A binder for this site has to cover exposed aromatic and aliphatic side chains while accommodating the acidic and polar groups around them. The target is an ATPase from a Bacteroidota bacterium, and the starting design is a helical minibinder of 63 residues.

Target: MGTIKQEHFIKAPAEDIYNALVNPFAIELWSGYPARMSEEEGSEFEIWEGDIAGRNLKFEKNRMIQQEWYFGEQEESSVVTIWLYKEKKGTRIKLEHTHVPDSEMEEMEKGWKRYYFDALKHYFEE

Starting design: QSRAENIIRYLRRNPERFPQQAERFLQDQALFDEFLDSLGAGEEAREEFRQVFREIAEQVRSQ

Modelled complex:
């Protein structure tokens, strides 16, 4: 199992990026698919027709989101943490995704950039 | 208000991506209100959202 770490920058306020990550209507707009999501610890979520599914673990309003992502039967939970750091012209975003199965590492690394953060960036910057 | 304005701009620049969503929001008032409430949209923004979804839905029918 491996850990993915990425850093991104989006020209938008941290509050708006946070809302886009926890508001299922916003997720539908930037991802292109209906989503099940709520800003409630312990709640389950589904994005991209269930291709990404999991459970919300922790929220720090406008600053941090932490989720377990499901990869089938695993002994160790796979945990995604997204931190938002306000900067003068936008928001710096740090991603840590732990306990990713080795067979998923390459595609997950590329998918975070191509489908997740590039979509989110297009949503805010285009 | 900038959140609502950003989304309206995004919808207008990408109308081909949202025809099913536009029809859904136009046909289901409760869902549309929930969407707008989730954004904290004021009355002026609510009318602009309705208008942009109407434009998107009409584009699909003309194709």
């Amino acid at each position: 199992m491996g850990t993915i770490k990425q850093e991104h920058f989006i020209k938008a306020p941290a509050e708006d990026i946070y809302n886009a990550l926890v508001n299922p209507f916003a997720i539908e707009l930037w991802s292109g698919y209906p989503a099940r999501m709520s800003e409630e610890e312990g709640s389950e979520f589904e994005i991209w027709e269930g291709d990404i599914a999991g459970r919300n673990l922790k929220f720090e309003k406008n600053r941090m989101i932490q989720q377990e992502w499901y990869f089938g039967e695993q002994e160790e939970s796979s945990v995604v943490t997204i931190w938002l750091y306000k900067e003068k012209k936008g928001t710096r975003i740090k991603l840590e995704h732990t306990h990713v199965p080795d067979s998923e590492m390459e595609e997950m690394e590329k998918g975070w950039k191509r489908y997740y953060f590039d979509a989110l960036k297009h949503y805010f910057e285009e | 208000q900038s959140r609502a304005e950003n989304i309206i701009r995004y919808l207008r620049r990408n109308p081909e991506r949202f025809p099913q969503q536009a029809e859904r929001f136009l046909q289901d008032q409760a869902l549309f209100d929930e969407f707008l409430d989730s954004l904290g949209a004021g009355e002026e923004a609510r009318e602009e959202f309705r208008q942009v979804f109407r434009e998107i839905a009409e584009q699909v029918r003309s194709q």

All structures and outcomes here are computed predictions about the interface, not measurements. Each design is compared with its parent, the best design so far. Residues belong to the binder unless marked as the target's.

## Design 1

R13 hydrogen-bonds to the backbone of target E126, while Q21 and R24 meet target E28 through a hydrogen bond and a salt bridge. What do R13A, Q21L and R24I do?

Result: Predicted affinity decreases, and no reliable pose emerges. Removing these polar interactions together may be the cause.

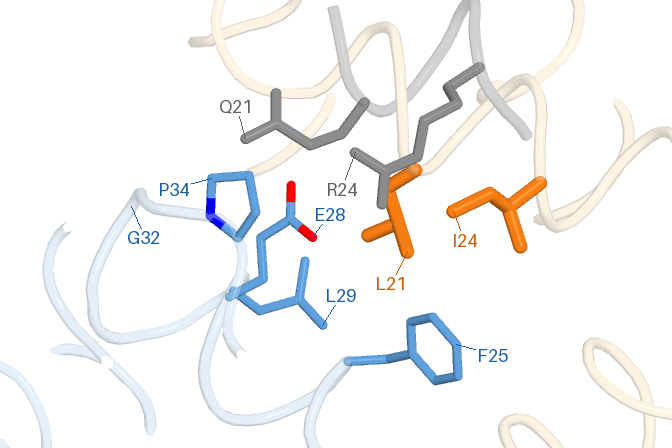
Q21L and R24I near target F25, E28 and L29, with old side chains gray, new ones orange and target residues blue. These views use one predicted model apiece and draw its polar contacts as dashes; the text counts only contacts that most of the models share.

## Design 2

R13 contacts target E126, R17 grazes target L29 and H122, and F35 rests on target F25. How do R13Y, R17H and F35L fare?

Result: Predicted affinity decreases. The binder's placement is uncertain, so contacts cannot explain why.

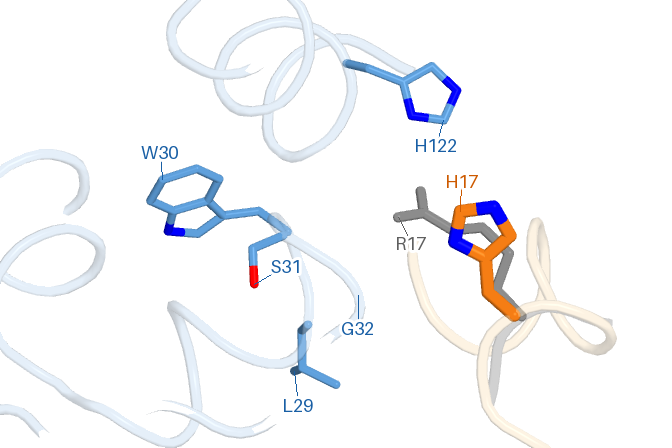
R17H overlaid on the parent's pose, near target L29, W30 and H122.

## Design 3

R3 forms a salt bridge with target D16, N6 skims that residue, and L39 hardly reaches target N19 and N23. What follows from R3Q, N6R and L39F?

Result: Predicted affinity increases greatly, and this becomes the parent. Q3 lies against target D16. R6 packs on target Y123 and F124 and hydrogen-bonds to the former's backbone. F39 covers target F25, A26 and L29, and Y10 gains a hydrogen bond to the backbone of target L29. The longer arginine and broader phenylalanine probably fill unused space, though their contributions are not separated.

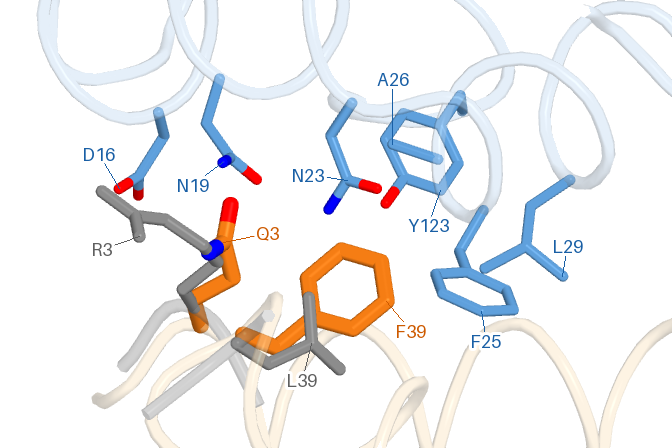
L39F and R3Q with target D16, F25, A26 and L29.

## Design 4

Q3 touches target D16, and F35 spans target F25 and L29. What happens with Q3K and F35I?

Result: There is a large decrease in predicted affinity. K3 makes a salt bridge with target D16, but I35 reaches only target F25, and S38 loses some contacts. Reduced nonpolar coverage may outweigh the charge pair.

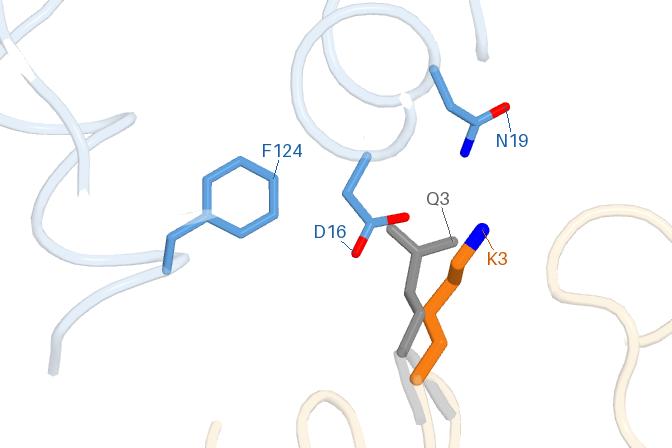
Q3K beside target D16, N19 and F124.

## Design 5

Y10 contacts target L29 and Y123, L11 brushes target L29, and F35 covers target F25 and L29. What is the effect of Y10E, L11V and F35H?

Result: Predicted affinity decreases sharply, with no dependable pose. Charged or polar side chains probably suit this oily surface poorly.

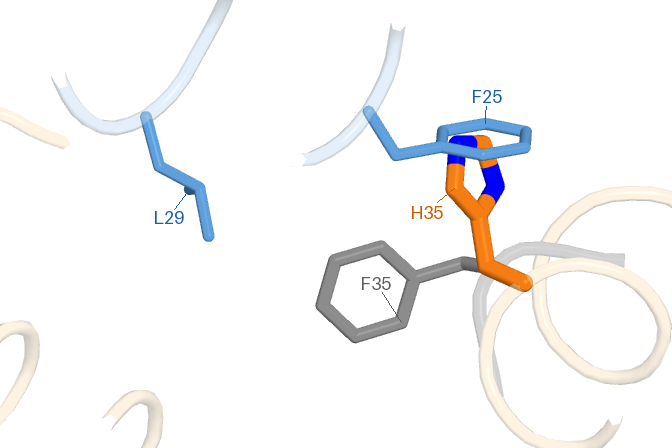
F35H overlaid on the parent's pose, with target F25 and L29.

## Design 6

Q3 lies against target D16, and Q21 hydrogen-bonds to target E28. Where do Q3R and Q21S lead?

Result: Predicted affinity is essentially unchanged, so the parent stays. R3 restores the salt bridge, and S21 keeps the hydrogen bond with less packing. Exposed charge pairs often add little because water competes for them.

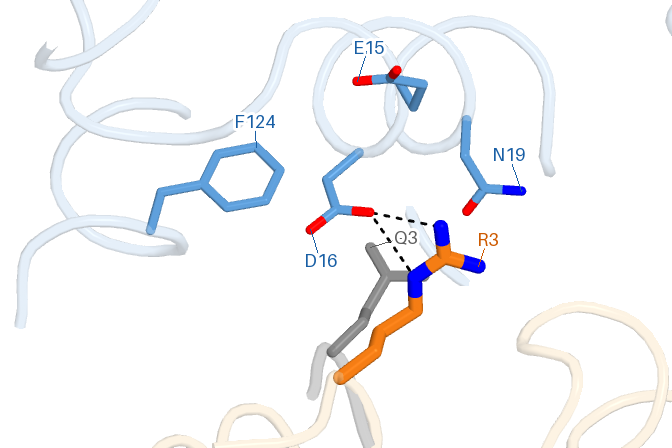
Q3R near target E15, D16 and N19.

## Design 7

R6 engages target Y123 and F124, S38 hydrogen-bonds to target N23, and F39 covers target F25, A26 and L29. How do R6M, S38N and F39T perform?

Result: A steep decrease in predicted affinity accompanies an unresolved pose. Methionine lacks arginine's hydrogen-bonding group and threonine is much smaller than phenylalanine, so either could contribute.

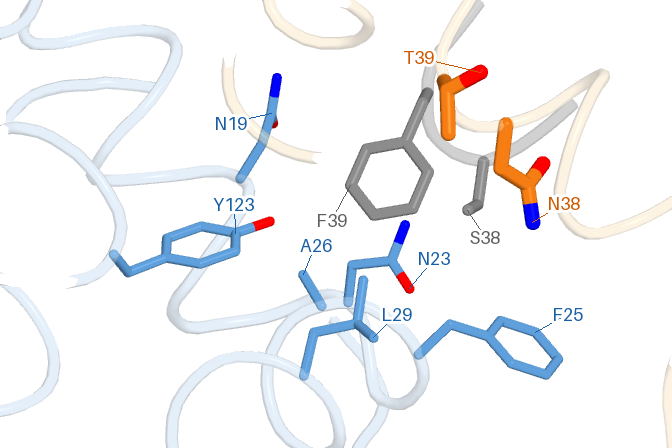
S38N and F39T near target N23, F25, A26 and L29.

## Design 8

R6 and Y10 hydrogen-bond to the target backbone at Y123 and L29, respectively. What comes of R6F and Y10E?

Result: Predicted affinity decreases greatly, and the pose is uncertain. Neither new side chain normally donates a hydrogen bond, which may account for the loss.

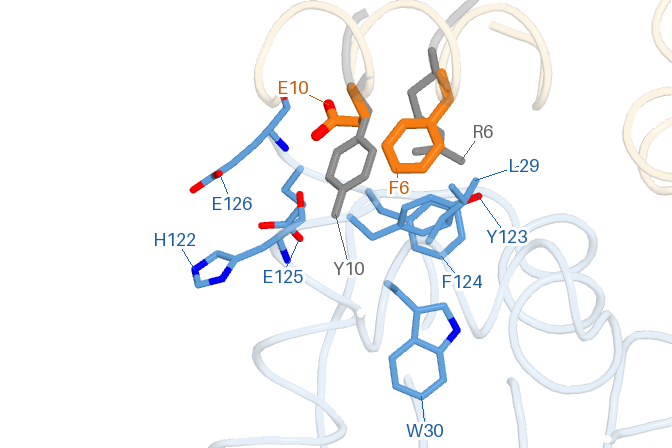
R6F and Y10E overlaid on the parent's pose, near target L29, Y123 and F124.

## Design 9

L11 only grazes target L29, and Q21 hydrogen-bonds to target E28. What do L11I and Q21M bring?

Result: Predicted affinity increases, making this the new parent. I11 and M21 both pack against target L29, M21 still touches target E28, and I7 meets target Y123. Better enclosure of the leucine seems to outweigh the lost glutamine hydrogen bond and some S38 contacts.

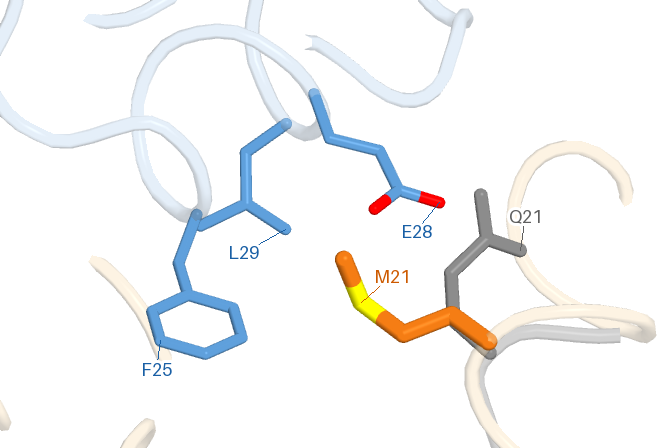
Q21M with target F25, E28 and L29.

## Design 10

E34 rests on target F25, and S38 hydrogen-bonds to target N23. How does the design respond to E34V and S38N?

Result: Predicted affinity decreases. Both contacts persist, but F35 and F39 lose target L29, and Y10 loses target H122. The replacements may disturb how their aromatic neighbors sit.

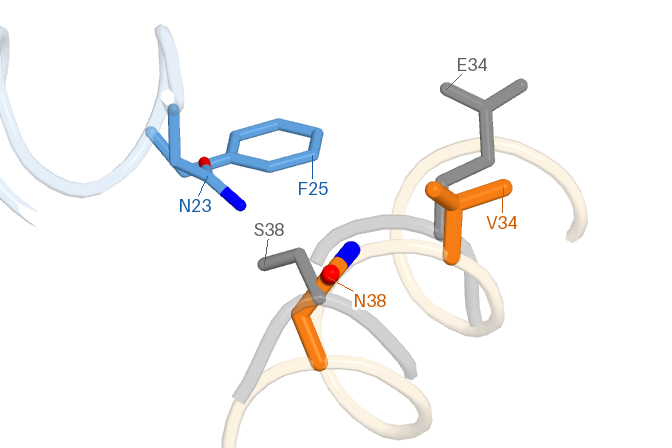
S38N and E34V beside target N23 and F25.

## Design 11

R6 contacts target Y123 and F124, while I11 and F18 press on target L29. What happens with R6F, I11V and F18K?

Result: The decrease in predicted affinity is large. F6 keeps the packing without the hydrogen bond. V11 scarcely reaches target L29, and F35 loses it. K18 touches that leucine and hydrogen-bonds to its backbone, apparently too little compensation.

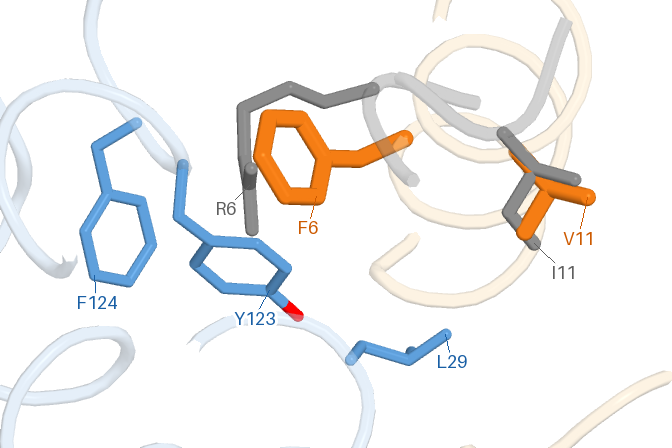
R6F and I11V with target L29, Y123 and F124.

## Design 12

Y10 packs on target L29, H122 and Y123 and hydrogen-bonds to the leucine's backbone, while I56 has no consistent target contact. What do Y10H and I56V do?

Result: Predicted affinity holds about level, and the parent is retained. H10 preserves the hydrogen bond and the contact with target Y123, while V56 stays off the interface. A ring that donates a hydrogen bond may be enough at position 10.

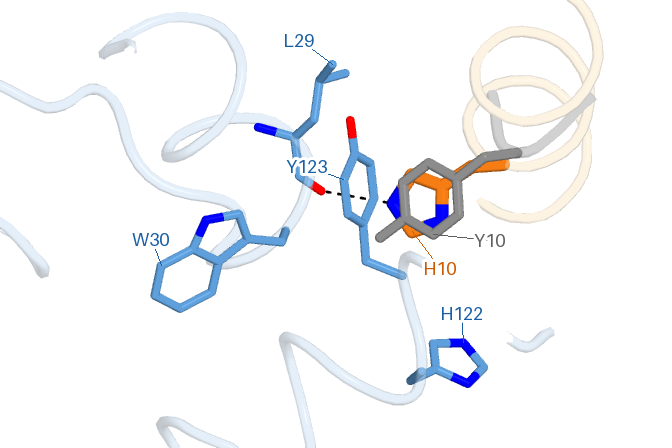
Y10H near target L29, H122 and Y123.

## Design 13

Y10 links target L29, H122 and Y123, and F35 spans target F25 and L29. How do Y10D and F35W fare?

Result: Predicted affinity decreases steeply. D10 makes no lasting contact. W35 adds target A26 and a hydrogen bond to target Y123, but the binder shifts and R6 loses its aromatic packing. The short acid, the bulkier ring or both may displace it.

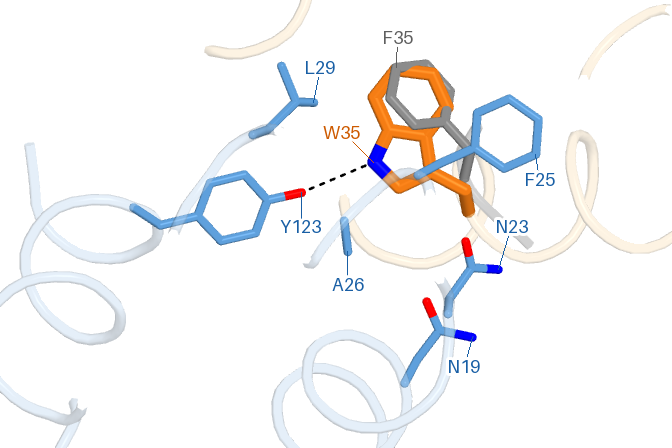
F35W with target F25, A26, L29 and Y123, the parent overlaid on the new pose.

## Design 14

Loop residue N14 brushes target H122, while the binder's F25 and L31 pack on the target's F25. What follows from N14A, F25E and L31A?

Result: Predicted affinity decreases. A14 has no regular contact, and A31 still touches target F25, but E25 hardly does. Thinner nonpolar cover over that ring is a likely reason.

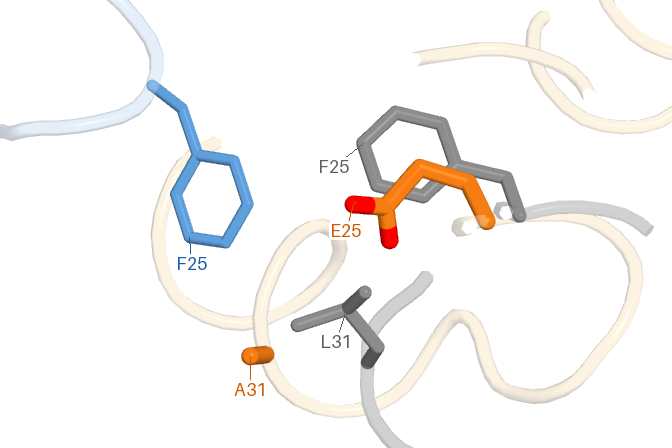
L31A and F25E around target F25.

## Design 15

R6 engages target Y123 and F124, F35 and F39 share target F25 and L29, and F39 also reaches target A26. What is the effect of R6H, F35W and F39L?

Result: Predicted affinity decreases by a wide margin. H6 keeps the backbone hydrogen bond but stops packing on target Y123. W35 adds target N23, yet L39 makes no stable contact, and the binder's F25 and L31 leave the target's F25. Tryptophan apparently cannot make up for these losses.

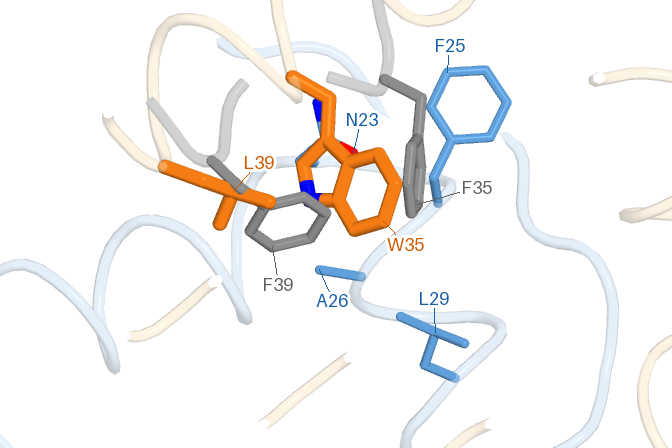
F35W and F39L near target N23, F25, A26 and L29, the parent overlaid on the new pose.

## Design 16

Q3 touches target D16, and F18 packs on target L29. Where do Q3R and F18L lead?

Result: Predicted affinity decreases, although R3 forms a salt bridge, L18 still touches target L29, and N14 gains a hydrogen bond to target H122. The contacts do not explain this. Design 6 tolerates Q3R, which casts suspicion on F18L without isolating it.

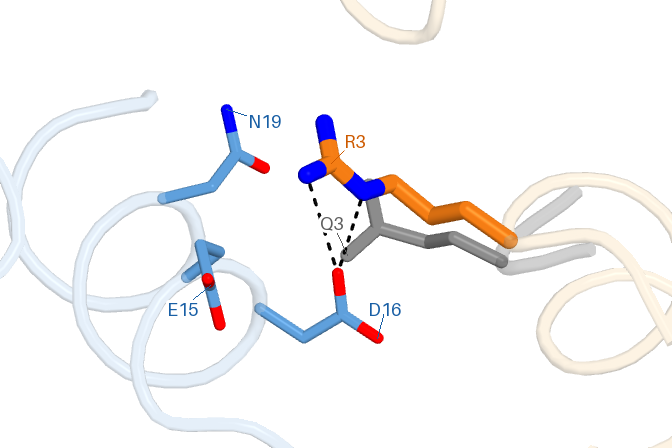
Q3R beside target E15, D16 and N19.

## What the target wants

Design 9 is the best overall, carrying R3Q, N6R, L11I, Q21M and L39F. Its modelled interface is confident, and its predicted affinity is far above the starting design's.

Final design: QSQAERIIRYIRRNPERFPQMAERFLQDQALFDEFLDSFGAGEEAREEFRQVFREIAEQVRSQ

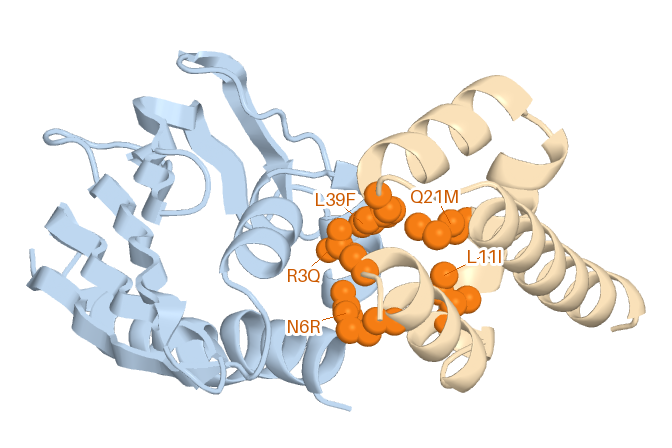
The final complex, with the target pale blue, the binder pale orange and the replaced side chains as orange spheres.

The predictions favor close nonpolar coverage of target F25 and L29: phenylalanine at binder positions 18, 25, 35 and 39, supported by I11, M21 and L31. They also favor side chains that combine packing with a hydrogen bond to the target backbone, namely arginine at 6 and tyrosine or histidine at 10. At the polar rim, the best design keeps S38 beside target N23 and R24 paired with target E28, while a salt bridge from position 3 shows no clear benefit.

The predictions disfavor designs with acids at 10 or 25, smaller side chains at 35 or 39, or tryptophan at 35. Because every replacement comes in combination with others, these patterns are firmer than any verdict on a single residue.